# Antibody substitutions at the surface of FliT

The target was the flagellar protein FliT from Halomonadaceae.

Target sequence: MAMTTARAVLEGYAQLRQQVAIMLELARAGEWDALIERQAGYLQLADRLRQLDREVELDIDGAQRKAELLEAILADDLAIREQLVARRDELGQLMDSSRRQRDLHRSYGKQASSVVSGSDDFGQGIS

Starting antibody Fv, with VH and VL each numbered sequentially: VH: QITLKESGPTLVKPTQTLTLTCTVSGFSLTSDEVHWIRQPPGKALEWLGVIWSDGNTRYNAAFMSRLTITKDNSKNQVVLTMNNMDPVDTATYYCAREESYKFYFDYWGQGTLVTVSS VL: DIQMTQSPSSLSASVGDRVTITCKASQDDNIIIAWYQQKPGKAPKLLIYDVDTRYTGVPDRFSGSGYGTDFTFTISSLQPEDIATYFCQQSSGDVSTFGQGTKLEIK

Backbone model:
């Protein structure tokens, strides 16, 4: 098994981890337009990673590192969802912005949850 | 306890080939990655290259024409070879560990100063 | 290749001050960032990895964050032993790149 292929898969997970951490900071800072723009890159990275991961057998160390990264990604994803809910409630009190809030929930929640849930579809399991 | 130690000549003449050995302990070269980084006196760090646990290498494009990294897993040694040395290559040379799939350098050797002078 | 531009190149601050150092990436390409401290005559020491995670044994006053192409390293209350050069390191693709460094001095 080529180390470069397994390493490329783990680099992809580390990049996803970095991207979701950035997205969480954007959400906490109220930078919603920037959050939406970054989500597109996150989803593209996730799509490429799903393809690479299907073709690679990870050794024990690689599988453990993948599980660690997925756990961190999930934690930040949940924190972003909390920020989106808080933003929706805030906008509901100020103005009619339900279309804008719905677009954020639709774009992020659908695809971010799919990426994290899709880790089970990557077929590696946690072991 | 994880250690890395650079050894080799401290003085090299222009045009000569530098050979440095990084001897590692506390981890296996079949599990983790070893990088070479240098620092000219008073200047920034420059990444030179890496040898992966599987033996594949990657080099900084600026140095790849004259740089070779090899290893002997059983001897716990990683060897840097740099051809055609020039006075601008005077620097402290470090080897550093990247734990597999981590993408950062958690353990560094103490470094060895290599002076390139007539 | 991604270039990392560190600012400021040098900084003077008093003990107890909050210190902030920035690294900017030349492009927004899913960058993995670490921060190192280097004291004169010594090898670099890892402080922060994965943008915001403190390495084992690193005091709480050191922190990292990142936003877009901008990554920030902070010392919340400067101590005398924090005099050093600090630099960021990125990994993207098969290569690593260091920022130019920030020399931190006491006023």
């Amino acid at each position: 098994m080529a180390m470069t292929t397994a390493r490329a898969v783990l680099e992809g997970y580390a990049q996803l981890r970095q991207q979701v951490a950035i997205m969480l900071e954007l959400a906490r800072a109220g930078e919603w337009d920037a959050l939406i723009e970054r989500q597109a890159g996150y989803l593209q990275l996730a799509d490429r990673l799903r393809q690479l991961d299907r073709e690679v057998e990870l050794d024990i160390d690689g599988a453990q590192r993948k599980a660690e990264l997925l756990e961190a990604i999930l934690a930040d994803d949940l924190a972003i969802r909390e920020q989106l809910v808080a933003r929706r409630d805030e906008l509901g009190q100020l103005m009619d912005s339900s279309r804008r809030q719905r677009d954020l929930h639709r774009s992020y929640g659908k695809q971010a949850s799919s990426v994290v849930s899709g880790s089970d579809d990557f077929g590696q399991g946690i072991s | 306890q994880i250690t890395l130690k650079e050894s080799g000549p401290t003085l090299v003449k222009p045009t000569q080939t530098l050979t440095l050995t990084c001897t590692v302990s506390g981890f296996s070269l079949t599990s983790d990655e070893v990088h070479w980084i240098r620092q000219p006196p008073g200047k920034a760090l420059e990444w030179l290259g890496v040898i992966w646990s599987d033996g594949n290498t990657r080099y900084n494009a600026a140095f790849m024409s004259r740089l070779t990294i090899t290893k002997d897993n059983s001897k716990n040694q990683v060897v840097l070879t740099m051809n055609n040395m020039d006075p601008v290559d005077t620097a402290t040379y470090y080897c550093a560990r990247e734990e597999s799939y981590k993408f950062y350098f958690d353990y560094w050797g103490q470094g060895t100063l290599v002076t390139v002078s007539s | 290749d991604i270039q990392m531009t560190q600012s400021p190149s040098s900084l003077s601050a008093s003990v107890g001050d909050r210190v902030t150092i920035t690294c900017k990436a030349s492009q927004d390409d899913n960058i993995i960032i670490a921060w190192y401290q280097q004291k004169p005559g010594k090898a670099p020491k890892l402080l922060i990895y994965d943008v915001d995670t403190r390495y084992t044994g690193v005091p709480d006053r050191f922190s990292g964050s990142g936003y877009g192409t901008d990554f920030t390293f902070t010392i919340s209350s400067l101590q005398p032993e924090d005099i050093a050069t600090y630099f960021c390191q990125q990994s993207s693709g098969d290569v690593s790149t260091f920022g130019q460094g920030t020399k931190l001095e006491i006023k």

Nothing here was measured experimentally; all structures and binding effects are computational predictions.

## 1. VL Val51→Ser + VL Gly93→Asn

When introduced into the starting antibody, VL Val51→Ser + VL Gly93→Asn was predicted to improve binding. In CDR-L2, valine had rested against target Gln18, whereas serine hydrogen-bonded to it. In CDR-L3, asparagine kept glycine's backbone hydrogen bond to target Glu11, and neighboring VL Asp94 gained a salt bridge with target Arg7.

The added polar contacts may have helped, though neither substitution was tested alone. This mutant became the reference, the best design so far and the basis for the next comparison.

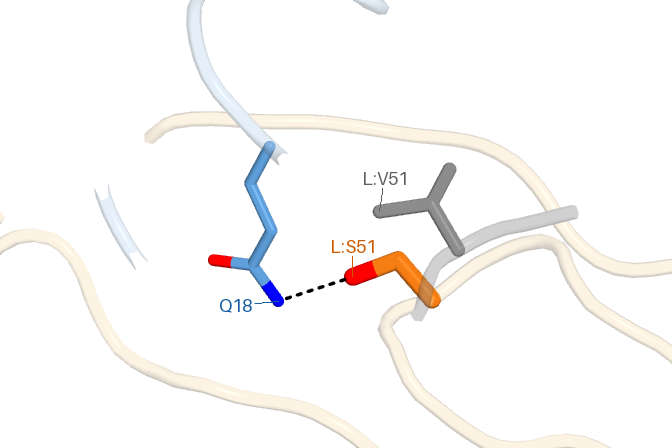
VL Val51→Ser beside target Gln18, with the old side chain in gray, the new one in orange and the target in blue. These views use one predicted model apiece and draw its polar contacts as dashes; the description keeps to bonds found in a majority of the models.

## 2. VH Trp52→Glu + VH Glu98→Gln

Benchmarked against the reference, the VH Trp52→Glu + VH Glu98→Gln mutant ranked lower for predicted binding. Target Arg7 had lain against the CDR-H2 tryptophan while pairing with the CDR-H3 glutamate. The new VH Glu52 formed its own salt bridge to that arginine, but VH Gln98 hardly reached it. Relocating the charge apparently did not replace the original combination of ring and acid, and the reference stayed.

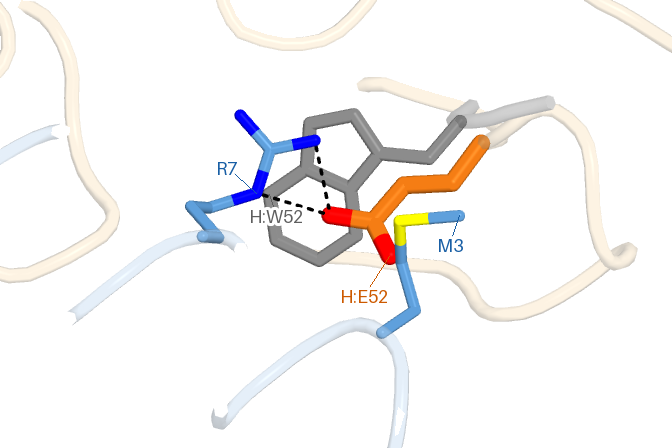
VH Trp52→Glu with target Met3 and Arg7.

## 3. VL Ile32→Glu

With VL Ile32→Glu, the antibody's modelled hold on FliT became far looser. This CDR-L1 isoleucine had packed against target Glu11 and Ala14. Glutamate only grazed the alanine, the pose shifted, and VL Asn30 lost contacts with target Gln15. Trading hydrophobic packing for a negative charge near another glutamate was the likely cost. The substitution was dropped.

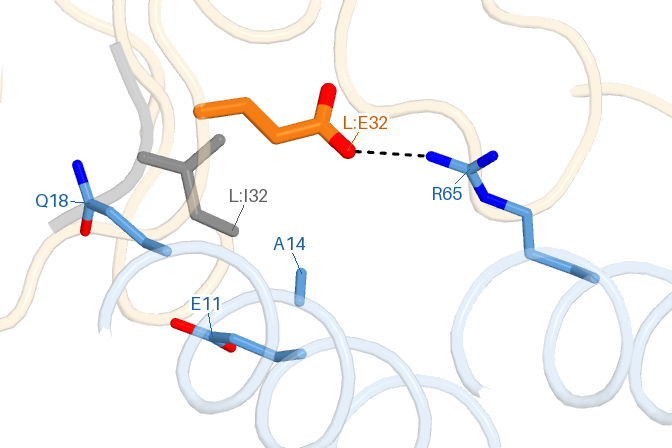
VL Ile32→Glu with target Glu11, Ala14, Gln18 and Arg65.

## 4. VH Trp52→Asp + VL Ile32→Gln

For VH Trp52→Asp + VL Ile32→Gln, the computed verdict was a severely impaired binder. Polar side chains replaced both the ring against target Arg7 and the hydrocarbon against target Glu11 and Ala14. No reliable pose emerged, so lost packing could only be suspected. The pair was not kept.

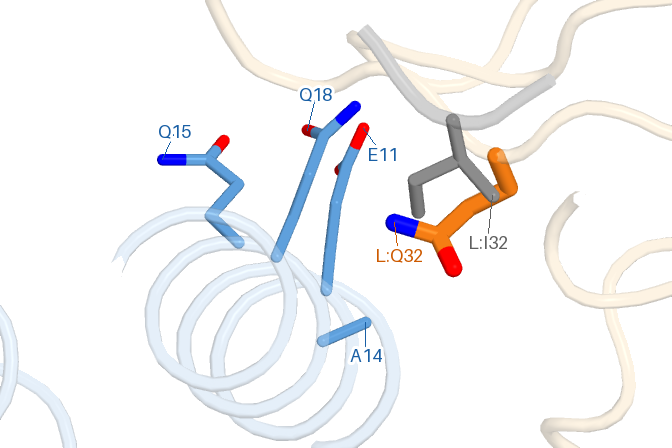
VL Ile32→Gln with target Glu11, Ala14, Gln15 and Gln18.

## 5. VH Ser31→Phe + VH Tyr101→Phe

The read on VH Ser31→Phe + VH Tyr101→Phe was a probable large loss in predicted affinity. The CDR-H1 serine had merely brushed target Asp61. The CDR-H3 tyrosine, however, had nestled among target Ala6, Arg7, Leu10, Asp61, Gly62 and Arg65, and hydrogen-bonded to target Asp59.

Removing its hydroxyl may have hurt, as may the added bulk at VH position 31. The mutant could not be placed with confidence, leaving the cause open, and it was discarded.

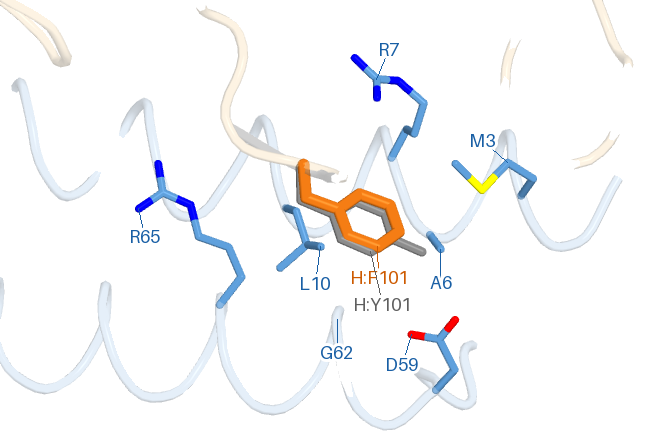
VH Tyr101→Phe among target residues including Arg7, Leu10, Asp59 and Arg65.

## 6. VH Tyr101→Asn + VL Asp94→Phe

For predicted binding, VH Tyr101→Asn + VL Asp94→Phe was very harmful. Asparagine was probably too small to reproduce the tyrosine's broad packing, while phenylalanine in CDR-L3 removed the charge that had paired with target Arg7. Either could have mattered, and there was no trustworthy pose to inspect. The reference was unchanged.

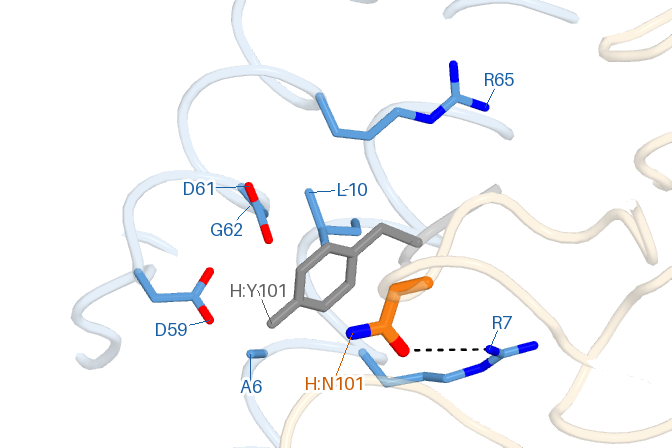
VH Tyr101→Asn among target residues including Arg7, Asp59, Asp61 and Arg65.

## 7. VH Trp52→Asp + VL Ile32→Asn

Introducing VH Trp52→Asp + VL Ile32→Asn was predicted to impair binding. Where tryptophan had covered target Arg7, aspartate found no lasting partner. Asparagine gave up the isoleucine's packing and only skimmed target Ala14 and Gln18. Both short, polar replacements seemed to leave the target less well covered, although their effects could not be separated. Neither was retained.

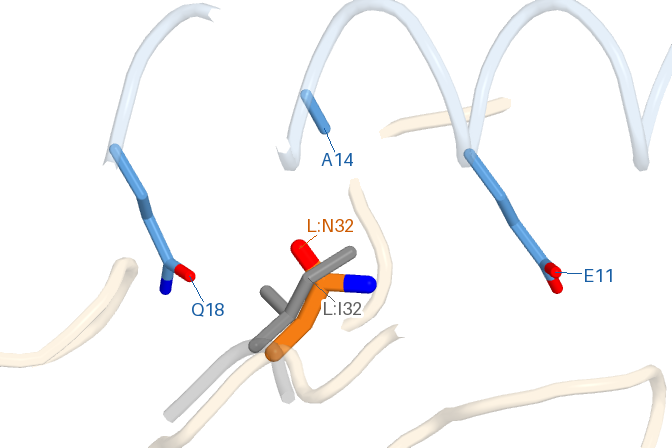
VL Ile32→Asn with target Glu11, Ala14 and Gln18.

## 8. VL Ile32→Pro

Against the reference, the VL Ile32→Pro mutant ranked about equally for predicted binding. Proline lost the packing against target Glu11 but kept that against target Ala14, while nearby backbone hydrogen bonds rearranged. Set beside the polar replacements, this suggested that nonpolar contact here mattered more than exact shape. The reference kept isoleucine.

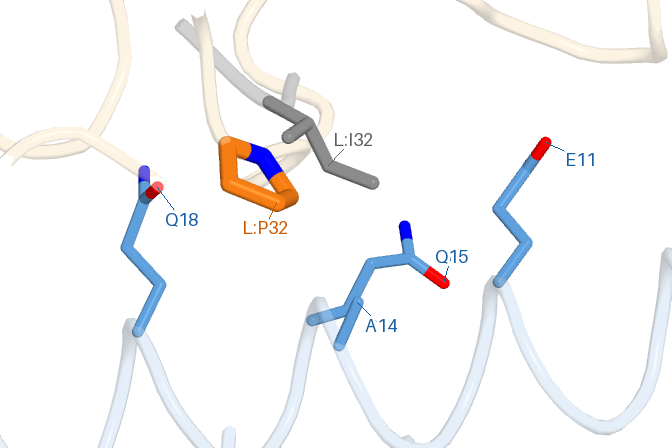
VL Ile32→Pro with target Glu11, Ala14, Gln15 and Gln18.

## 9. VH Ser100→Lys + VL Asn30→Thr

After VH Ser100→Lys + VL Asn30→Thr, the modelled hold was neither clearly tighter nor looser. In CDR-H3, serine had scarcely reached target Asp61, whereas lysine lay against target Met3 and formed a salt bridge with target Asp59. In CDR-L1, threonine exchanged a hydrogen bond to target Gln19 for one to target Gln15. A gain and a loss may have cancelled, but the contacts did not establish that. The pair was not carried forward.

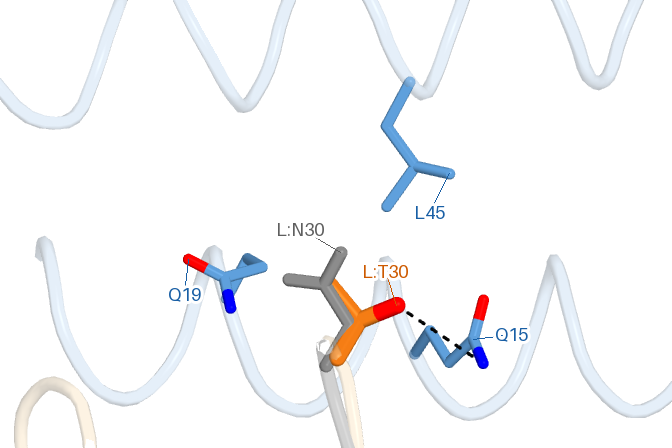
VL Asn30→Thr with target Gln15, Gln19 and Leu45.

## 10. VL Asp52→Val

The computed verdict on VL Asp52→Val was an improved binder. The CDR-L2 aspartate had made only glancing contact with target Ala21, but valine packed against it, plausibly because a hydrophobic side chain better suited alanine's methyl group. Hydrogen bonds also appeared between the VL Ile33 backbone and target Gln18, and between VL Ser65 and target Glu25. This mutant became the reference.

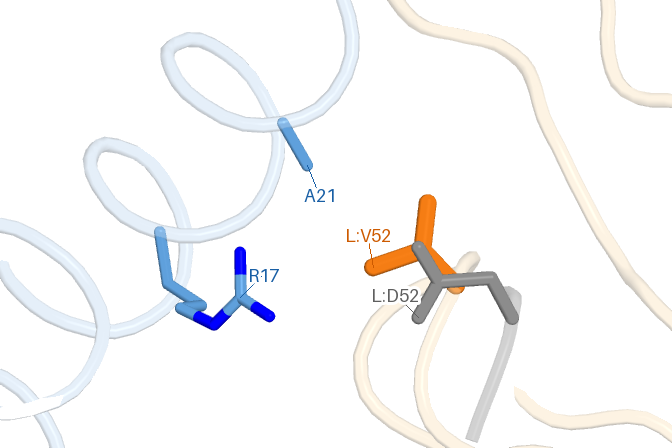
VL Asp52→Val with target Arg17 and Ala21.

## 11. VL Ser91→Gly

VL Ser91→Gly probably made no real difference to predicted affinity. The CDR-L3 serine had been just within reach of target Glu11, and glycine made no consistent contact, so there was apparently little to lose. Serine stayed.

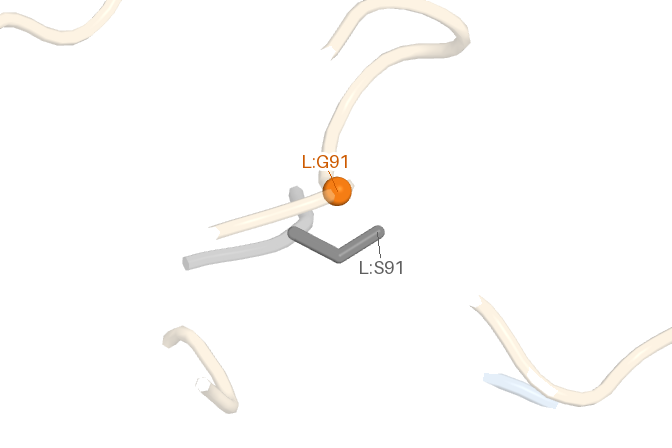
VL Ser91→Gly, with no target residue close enough to be drawn.

## 12. VH Ser100→Lys

For predicted binding, VH Ser100→Lys alone was beneficial. Serine had only brushed target Met3 and Asp61. The longer, positively charged lysine suited this acidic patch, bridging to target Asp59 and resting against target Asp61.

Mutant 9 had included the same substitution without a gain. Its VL Thr30 may have masked the benefit, although the reference had also changed since then. The lysine was carried into the new reference.

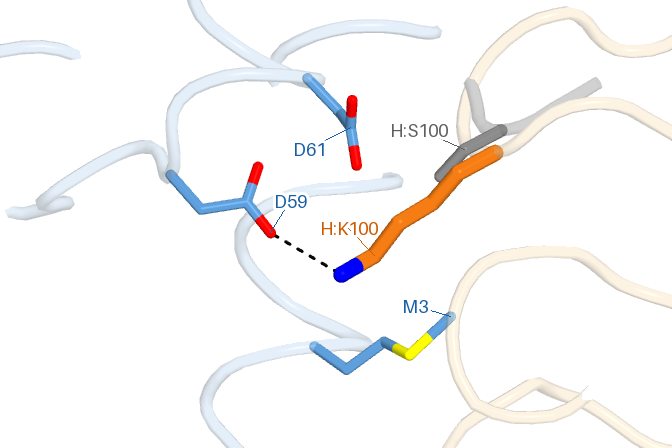
VH Ser100→Lys with target Met3, Asp59 and Asp61.

## 13. VL Asp50→Gln

When introduced into the reference, VL Asp50→Gln had essentially no predicted effect on binding. This CDR-L2 position gave up a salt bridge with target Arg65 and instead leaned against target Arg17 and Gln18. The new packing may have offset the lost charge pair. Aspartate was retained.

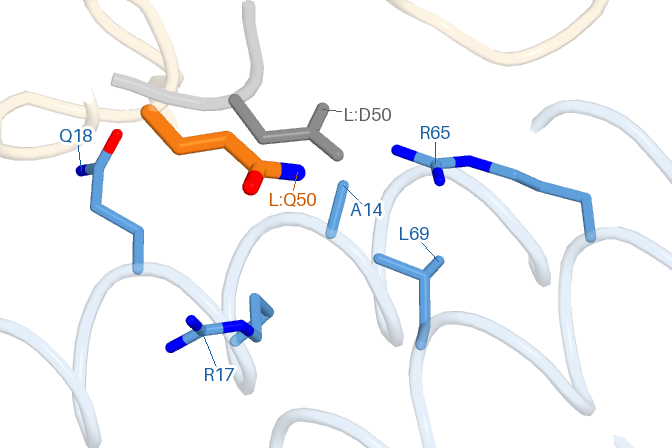
VL Asp50→Gln near target residues including Arg17, Gln18 and Arg65.

## 14. VH Glu98→Ser + VL Val52→Asn

Compared with the reference, the VH Glu98→Ser + VL Val52→Asn mutant ranked far lower for predicted binding. Serine lost the salt bridge to target Arg7, while asparagine traded packing against target Ala21 for a hydrogen bond to target Arg17. Mutants 2 and 10 suggested that both lost contacts could matter, but their shares here were unknown. The pair was rejected.

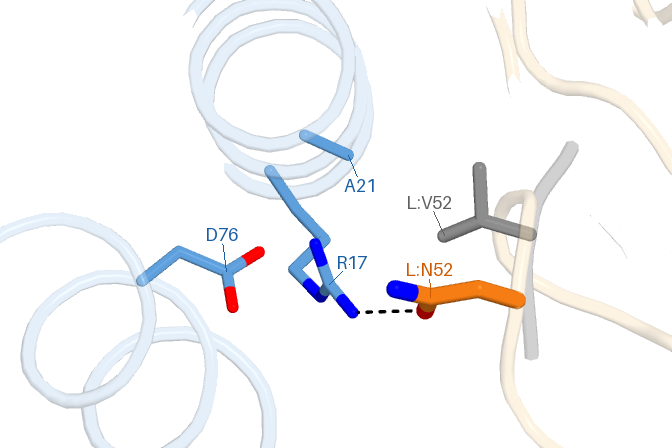
VL Val52→Asn with target Arg17, Ala21 and Asp76.

## 15. VL Ser51→Leu + VL Ser92→Leu

With VL Ser51→Leu + VL Ser92→Leu, the modelled hold became tighter. In the reference, VL Ser51 had simply rested against target Gln18. Leucine kept that contact, added a backbone hydrogen bond to it and reached the hydrophobic target Ile22. In CDR-L3, VL position 92 remained peripheral, grazing target Glu11 and now also target Gln15.

The extra hydrophobic packing was a plausible explanation, though neither leucine was tested alone. Both were kept.

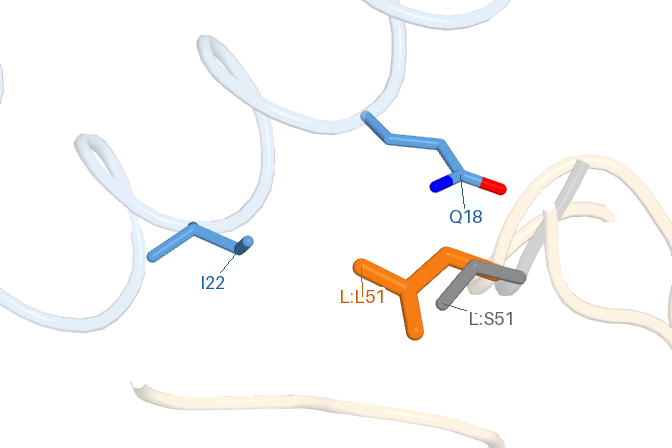
VL Ser51→Leu with target Gln18 and Ile22.

## What FliT wants from a binder

Mutant 15 was the best overall and ranked far above the start for predicted binding. It carried VH Ser100→Lys + VL Val51→Leu + VL Asp52→Val + VL Ser92→Leu + VL Gly93→Asn, and its interface was modelled with confidence.

Final sequence: VH: QITLKESGPTLVKPTQTLTLTCTVSGFSLTSDEVHWIRQPPGKALEWLGVIWSDGNTRYNAAFMSRLTITKDNSKNQVVLTMNNMDPVDTATYYCAREEKYKFYFDYWGQGTLVTVSS VL: DIQMTQSPSSLSASVGDRVTITCKASQDDNIIIAWYQQKPGKAPKLLIYDLVTRYTGVPDRFSGSGYGTDFTFTISSLQPEDIATYFCQQSLNDVSTFGQGTKLEIK

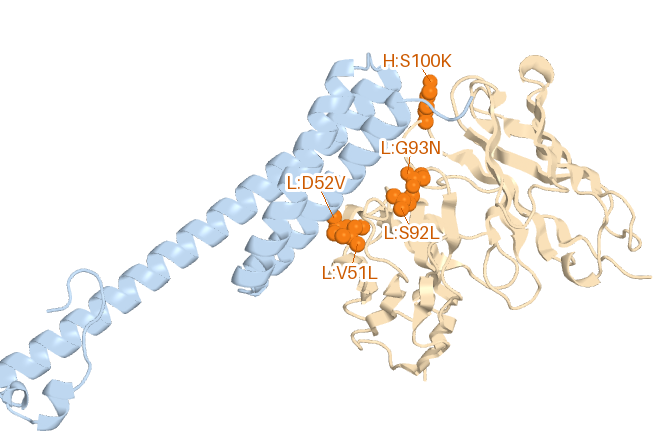
The final complex, with FliT in pale blue, the antibody in pale orange and side chains that differ from the start as orange spheres.

The predictions favored surrounding target Arg7 with acids (VH Glu33, VH Glu98 and VL Asp94) and aromatic rings (VH Trp52, VH Tyr101 and VH Phe103). At the acidic loop around target Asp59, they favored a positive charge at VH position 100, next to the hydrogen-bonding VH Tyr101.

Along the target's helical surface, they favored nonpolar side chains: isoleucine or proline at VL position 32 against target Ala14, VL Val52 against target Ala21, and probably VL Leu51 against target Ile22. Hydrogen bonds from CDR-L1 to target Gln15, Gln18 and Gln19 accompanied this packing, while VL positions 50 and 91 each tolerated the one replacement tried.

The clearest thing to avoid was a negative charge at VL position 32. The predictions also disfavored every mutant that replaced VH Trp52, VH Glu98 or VH Tyr101, although that evidence came only from paired substitutions.